Nanobody substitutions against ribosomal protein bS20

The target is small ribosomal subunit protein bS20 from a Planctomycetota bacterium, and the sequence used may cover just one domain of it. The site is mostly helical and rich in lysine and arginine, with some acidic and hydrophobic side chains among them.

Target sequence: MPHSLSAKKRTRQNLRRRQHNRTTKSRIRTAHKRFLDAVDAKDVSTARDRFCVVERLLHRAANNGPIHRNAAARHISRMQKRLAEAEAASA

The binder is a 120-residue nanobody, whose three variable loops are called CDR1, CDR2 and CDR3. Residues are numbered sequentially along each chain, without an antibody numbering scheme.

Starting nanobody: EVQLVESGGGLVQPGGSLRLSCTTSTSDFSSFRMGWYRQAPGKQRELVASISYSGRANYADSMKGRFTISRDNARNTVFLEMNNLTTEDTAVYYCNADTLSGDLEEEEYWGQGTQVTVSS

Co-folded model of the target and the binder:
Amino acid sequence: MPHSLSAKKRTRQNLRRRQHNRTTKSRIRTAHKRFLDAVDAKDVSTARDRFCVVERLLHRAANNGPIHRNAAARHISRMQKRLAEAEAASA
Amino acid sequence: EVQLVESGGGLVQPGGSLRLSCTTSTSDFSSFRMGWYRQAPGKQRELVASISYSGRANYADSMKGRFTISRDNARNTVFLEMNNLTTEDTAVYYCNADTLSGDLEEEEYWGQGTQVTVSS
């Protein structure tokens, strides 16, 4: 006999939660790569735009998802430093 | 743990050419930004060239036109073609790789370096 409908429902909810978290991390990873690509190309305007995308995704993931607030802040700080270095080099 | 192995260094005359290779041990090579750095005696390590996960190359201003970075994702290898070498290009050349992991941890790896010596 199936154990219970509640147990099967919780299993499905856990799988959806894991997939959502994986998708969230994958979006951040992709956006971060695009940010670094713009920094390396010295395209400061694009790098600023892409930083904003990564920052927003990190804040969402820290508030409602799989990333601790301290980890999000660390990534944002490191990206701000890289952007500032790129801005200085292009001045 | 990712390992980077450089090869292709050696002794060359001024005006000569060398091609450096760096092979990596990762199954996720296409996610890495790859780079070549160099350190001459008594100087700080400096960027020579980098190539993004998408294949976009970036060069230090002093290397433009003489050096070409490329990557072969099927072979997990990054290359640096160096042309018209001068004695000022004498240095240890290091392969570098960085990425964010799937768990969003920053990862950075360095090779052991390969010596390039340009002398007449």

Every structure and binding effect described here is computed, and nothing has been measured. Each candidate makes one substitution in the reference, meaning the best design so far, and is compared with it.

Q: What does Leu100Glu do in the binder's CDR3?

A: It is computed to be strongly unfavorable. Leu100 rests against target Arg29 and His32, and its backbone hydrogen-bonds to Arg29. With glutamate, the complex cannot be modelled reliably. An acid might seem a good partner for arginine, but this spot probably needs leucine's nonpolar bulk.

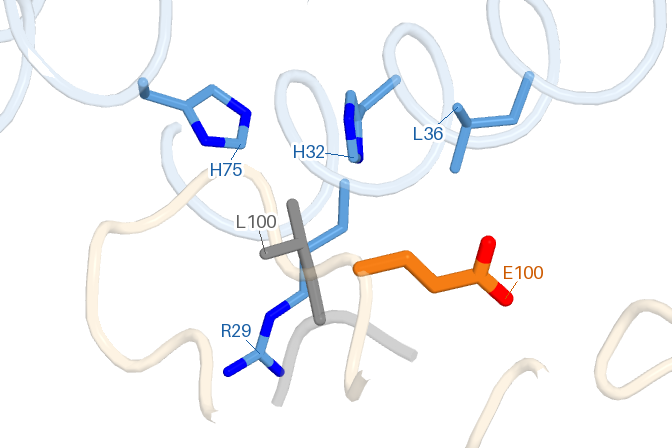
Leu100Glu is shown with target Arg29, His32, Leu36 and His75, with the old side chain gray, the new one orange and target residues blue. In every panel, a dashed line is a polar contact in that particular model; the discussion ignores those that don't recur across predictions.

Q: How does Ser52Val fare in CDR2?

A: Computed binding goes down sharply. The serine hydrogen-bonds to target Asp37, and the valine candidate has no dependable pose. Valine lacks a hydroxyl and is branched, so it may crowd the aspartate while depriving it of a partner.

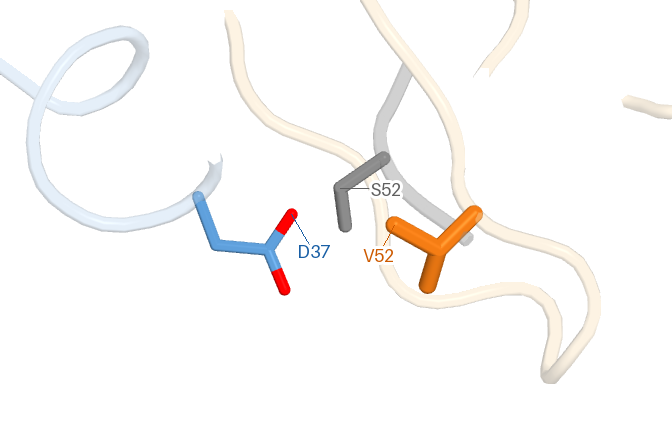
Ser52Val is shown beside target Asp37.

Q: What about Leu100Thr in CDR3?

A: The predicted effect is strongly negative. No trustworthy arrangement replaces the one in which leucine lies against target Arg29 and His32. Threonine is uncharged, so charge alone is unlikely to explain both results here. More plausibly, neither replacement supplies leucine's hydrophobic surface.

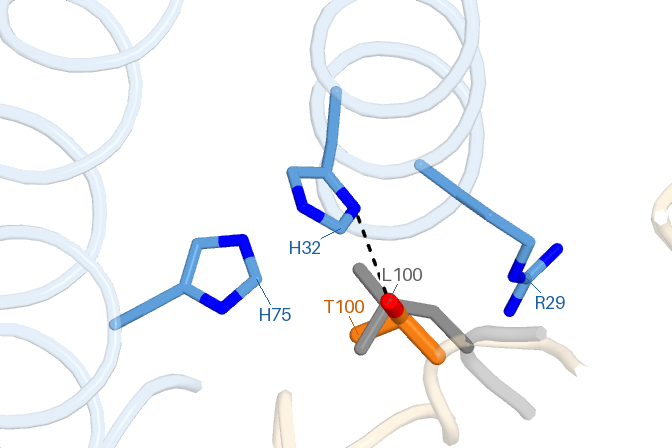
Leu100Thr is shown with target Arg29, His32 and His75.

Q: What follows from Glu105Ser, also in CDR3?

A: This candidate is predicted to bind more weakly, and its placement is uncertain. Glu105 has no consistent contact with the target, so contacts do not explain the loss. Its charge may help at a distance against this basic protein.

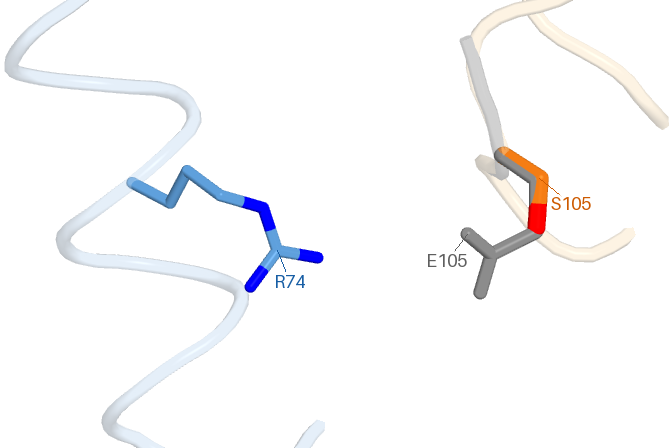
Glu105Ser is shown with target Arg74.

Q: How does the CDR3 substitution Gly102Asp turn out?

A: It is predicted to be highly deleterious. Gly102 only grazes target Lys25 and Arg29, and the aspartate version finds no convincing binding position. Although both neighbors are positive, a negative charge here may disturb the loop, perhaps by repelling the binder's own Asp103.

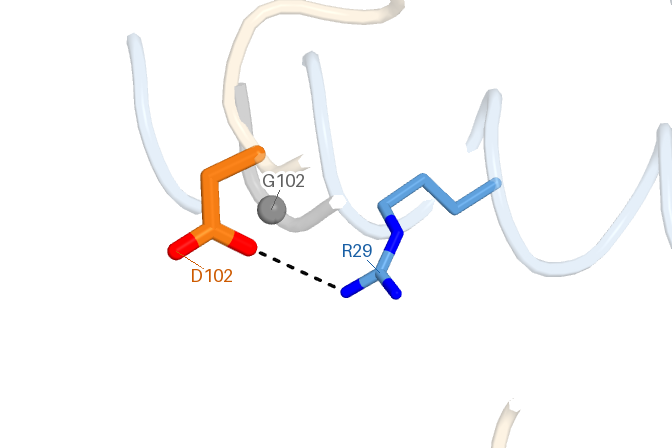
Gly102Asp is shown next to target Arg29.

Q: What happens with Glu106Asn in CDR3?

A: Computed binding falls steeply. Glu106 lies along target Arg78 and forms a salt bridge with it, whereas the asparagine candidate cannot be placed with confidence. A shorter, neutral side chain probably lacks both the reach and the charge for that pairing.

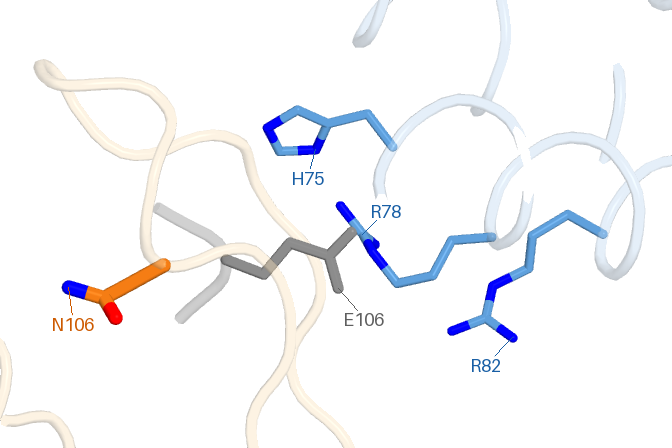
Glu106Asn is shown with target His75, Arg78 and Arg82.

Q: What is the effect of Leu104Trp in CDR3?

A: The substitution is computed to be very unfavorable. Leu104 nestles among target Lys25, Ile28, Arg29 and Ile67, with a backbone hydrogen bond to His75. Tryptophan yields no reliable complex. The isoleucines and the aliphatic stems of the basic residues seem to form a pocket too small for its rings.

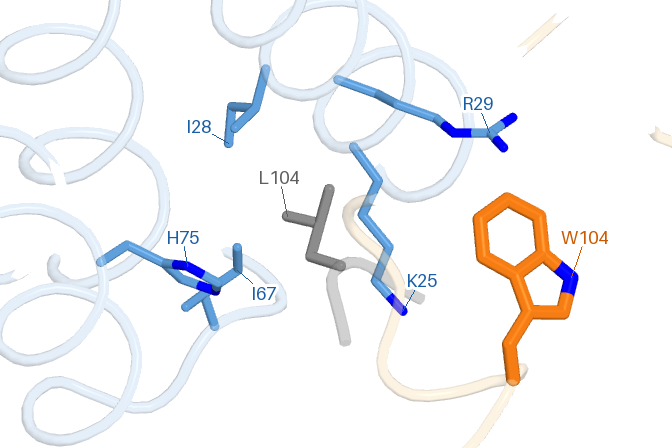
Leu104Trp is laid onto the earlier design's pose, among target Lys25, Ile28, Arg29, Ile67 and His75.

Q: Does Ser54Gln in CDR2 make a difference?

A: It is predicted to be neutral, and the reference is unchanged. Serine and glutamine both just brush target Asp37, so the longer side chain apparently finds nothing more to hold.

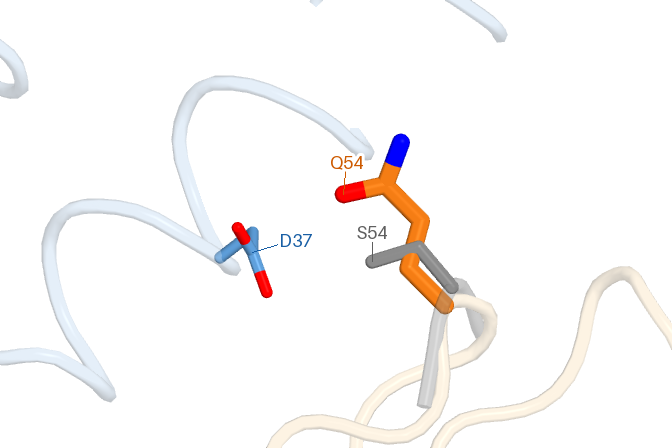
Ser54Gln is shown near target Asp37.

Q: How does Gly102Asn compare in CDR3?

A: Computed binding stays about level, so glycine remains. Asparagine turns a marginal contact into a hydrogen bond with target Arg29, without a net gain. Since it is close to aspartate in size, the earlier loss here probably stems from charge rather than bulk.

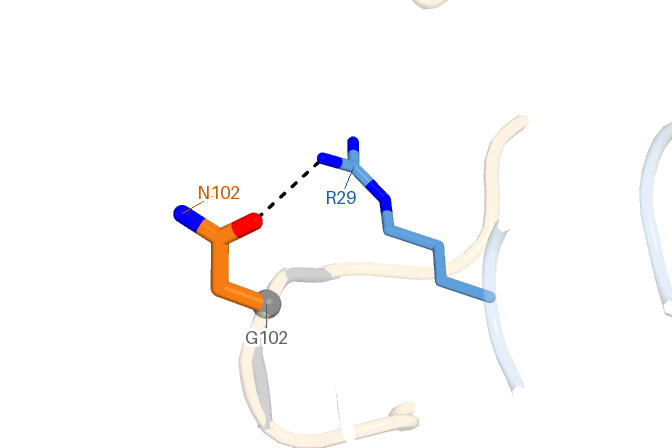
Gly102Asn is shown with target Arg29.

Q: What comes of Arg56Tyr in CDR2?

A: The candidate is predicted to bind much more tightly and becomes the reference. Arg56 forms a salt bridge with target Asp37 and leans on Ala41. Tyrosine gives up the bridge but lies across Asp37, Asp40 and Ala41.

Nearby, binder Ser52 now presses against target Asp40, binder Tyr53 reaches target Leu36, and the backbone of binder Ser54 hydrogen-bonds to Asp37. Binder Ser31 loses its hydrogen bond to target Arg29. The broad ring appears to seat all of CDR2 more closely on the helix, outweighing an ion pair.

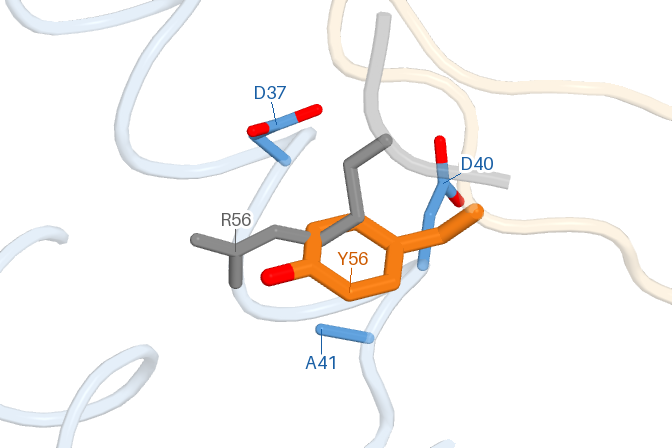
Arg56Tyr is shown against target Asp37, Asp40 and Ala41.

Q: With Tyr56 carried forward, what does Arg33Trp do in CDR1?

A: Its predicted effect is severely negative. Binder Arg33 touches target Leu36 and forms a salt bridge with Asp40, though it also sits near the like-charged Arg82. Tryptophan would remove that repulsion, yet it gives no credible pose. The bridge probably matters more, or the rings may not fit.

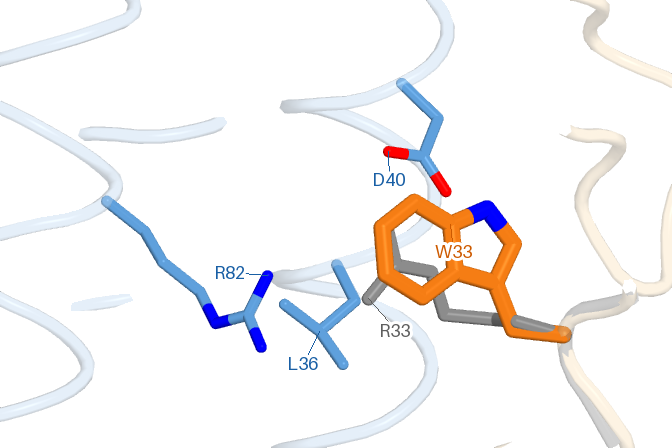
Arg33Trp is laid onto the earlier design's pose, with target Leu36, Asp40 and Arg82.

Q: And Thr99Ile in CDR3?

A: Computed binding hardly moves, and the substitution is not kept. Either residue makes only glancing contact with target Arg29, which suggests that extra hydrophobicity has little to act on here.

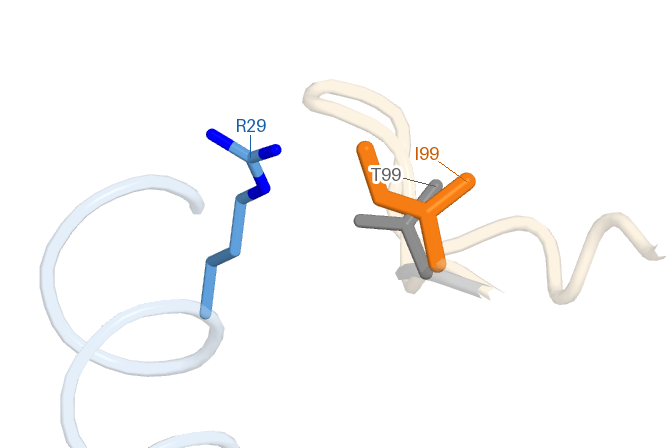
Thr99Ile is shown near target Arg29.

Q: How does Ser101Asp fare in the same loop?

A: It is computed to be highly unfavorable. Ser101 merely skims target Arg29, yet aspartate leaves the binding pose unresolved. So faint a contact does not account for the loss. As at position 102, an added acid may upset an already acidic loop.

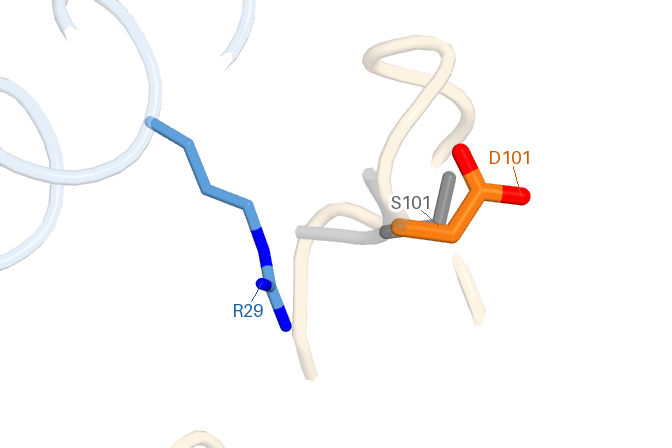
Ser101Asp is shown beside target Arg29.

Q: What does Gly102Lys do in CDR3?

A: It is predicted to be beneficial, and this candidate, with Tyr56 and Lys102, becomes the reference. Like glycine, lysine scarcely meets target Lys25 and Arg29, so no new contact explains the gain. Aspartate, asparagine and lysine rank from worst to best in order of charge, although only lysine is tested alongside Tyr56. A positive side chain may steady the binder's acidic loop.

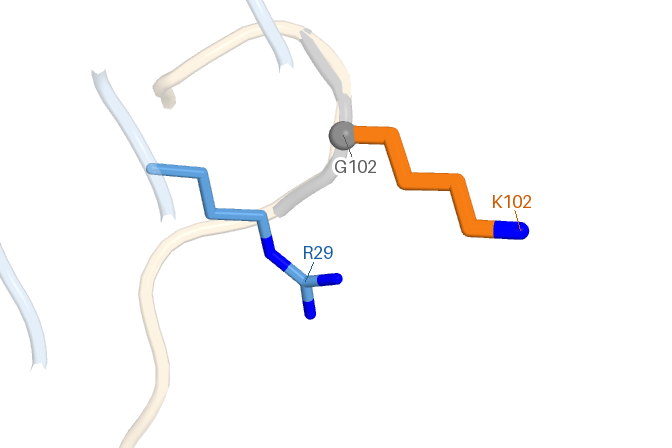
Gly102Lys is shown with target Arg29.

Q: What does Leu104Trp do with Tyr56 and Lys102 in place?

A: Once more the candidate is predicted to bind far more weakly. Leucine still sits among target Lys25, Ile28, Arg29 and Ile67 and bonds to His75 through its backbone, while tryptophan again leaves the pose in doubt. The repeat supports a size limit in this pocket.

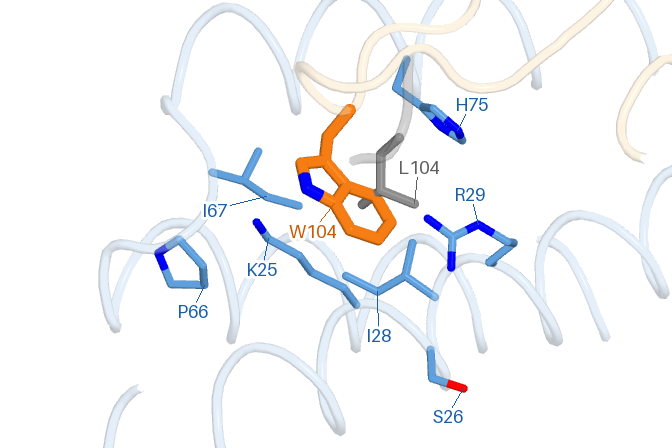
Leu104Trp is shown with target Lys25, Ser26, Ile28, Arg29, Pro66, Ile67 and His75.

Q: What is the result of Tyr56Ile in CDR2?

A: Computed binding drops a long way. Isoleucine still touches target Asp37, Asp40 and Ala41, but binder Arg33 loses its contact with target Leu36, and binder Ser52 its contact with Asp40. Binder Ser31 switches its hydrogen bond from target Lys33 to Arg29. Since tyrosine outranks both arginine and isoleucine, its flat ring probably offers a fit that hydrophobicity alone cannot.

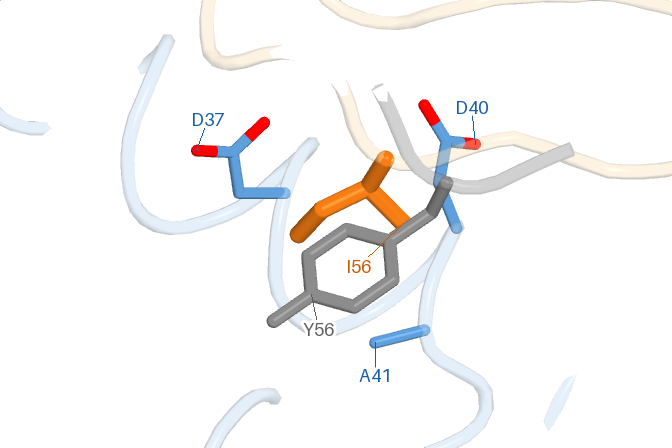
Tyr56Ile is shown against target Asp37, Asp40 and Ala41.

Q: How does Ser30Trp turn out in CDR1?

A: It is predicted to be strongly deleterious. Tryptophan, like serine, only grazes target Lys33. Meanwhile binder Ser31 trades Lys33 for Arg29, binder Arg33 parts from target Leu36, and binder Ser54 loses its backbone hydrogen bond to target Asp37. The bulky ring seems to shift the binder while gaining no grip of its own.

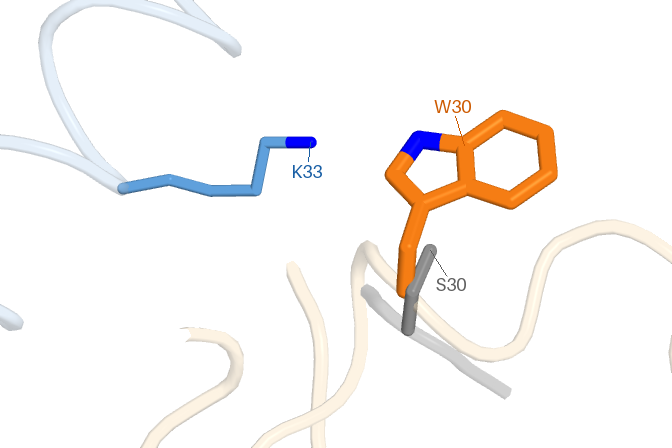
Ser30Trp is shown beside target Lys33.

Q: What about Tyr53Phe in CDR2?

A: The predicted effect is negligible, so tyrosine stays. Both rings lie against target Lys33, Leu36 and Asp37, and phenylalanine adds a backbone hydrogen bond to Asp37. The tyrosine hydroxyl appears dispensable.

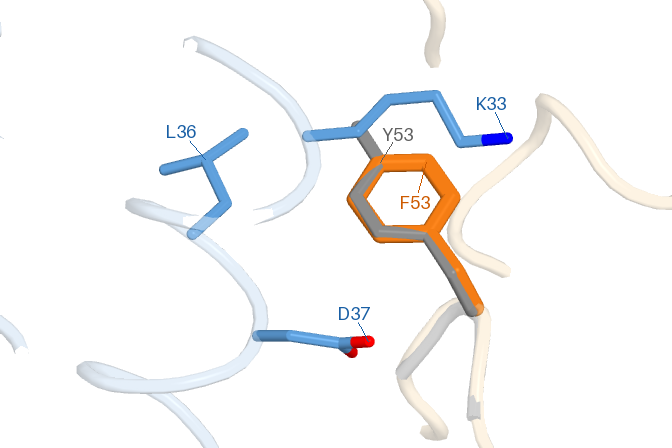
Tyr53Phe is shown with target Lys33, Leu36 and Asp37.

The best design overall carries Arg56Tyr and Gly102Lys. It is predicted to bind much more tightly than the starting nanobody, with moderate confidence in the modelled interface.

Final nanobody: EVQLVESGGGLVQPGGSLRLSCTTSTSDFSSFRMGWYRQAPGKQRELVASISYSGYANYADSMKGRFTISRDNARNTVFLEMNNLTTEDTAVYYCNADTLSKDLEEEEYWGQGTQVTVSS

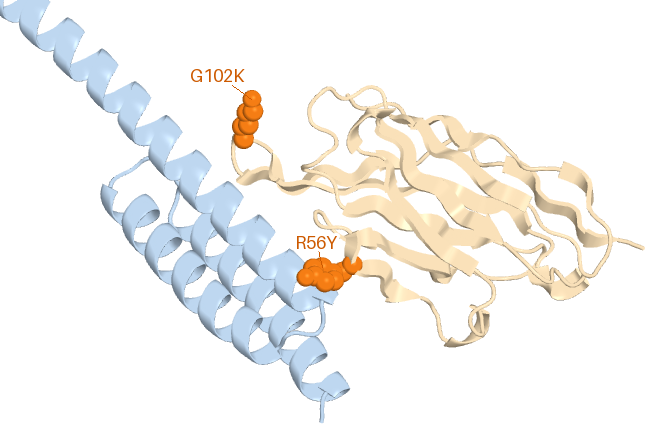
The final complex is shown with the target pale blue, the binder pale orange and the side chains that differ from the start as orange spheres.

Against the target's Lys25 to His32 stretch and Ile67, the predictions favor leucines at binder positions 100 and 104. Glu106 pairs with target Arg78, and Glu105 is also worth keeping. Binder Asp28 and Asp103 form modelled salt bridges with target Arg29 and Lys25, though neither is tested by substitution.

Around target Leu36, Asp37, Asp40 and Ala41, the predictions favor tyrosine at binder position 56, a small hydrogen-bond donor at 52 and arginine at 33, with either aromatic ring tried at 53. Binder Asn58, also untested, hydrogen-bonds to target Lys42 and the Asp40 backbone.

The predictions argue against tryptophan at binder positions 30, 33 and 104, polar replacements at 100, and added acids at 101 or 102, where lysine at 102 is preferred. Basic as this target is, the computed results favor close fit and well-placed charges over simply making the binder more negative.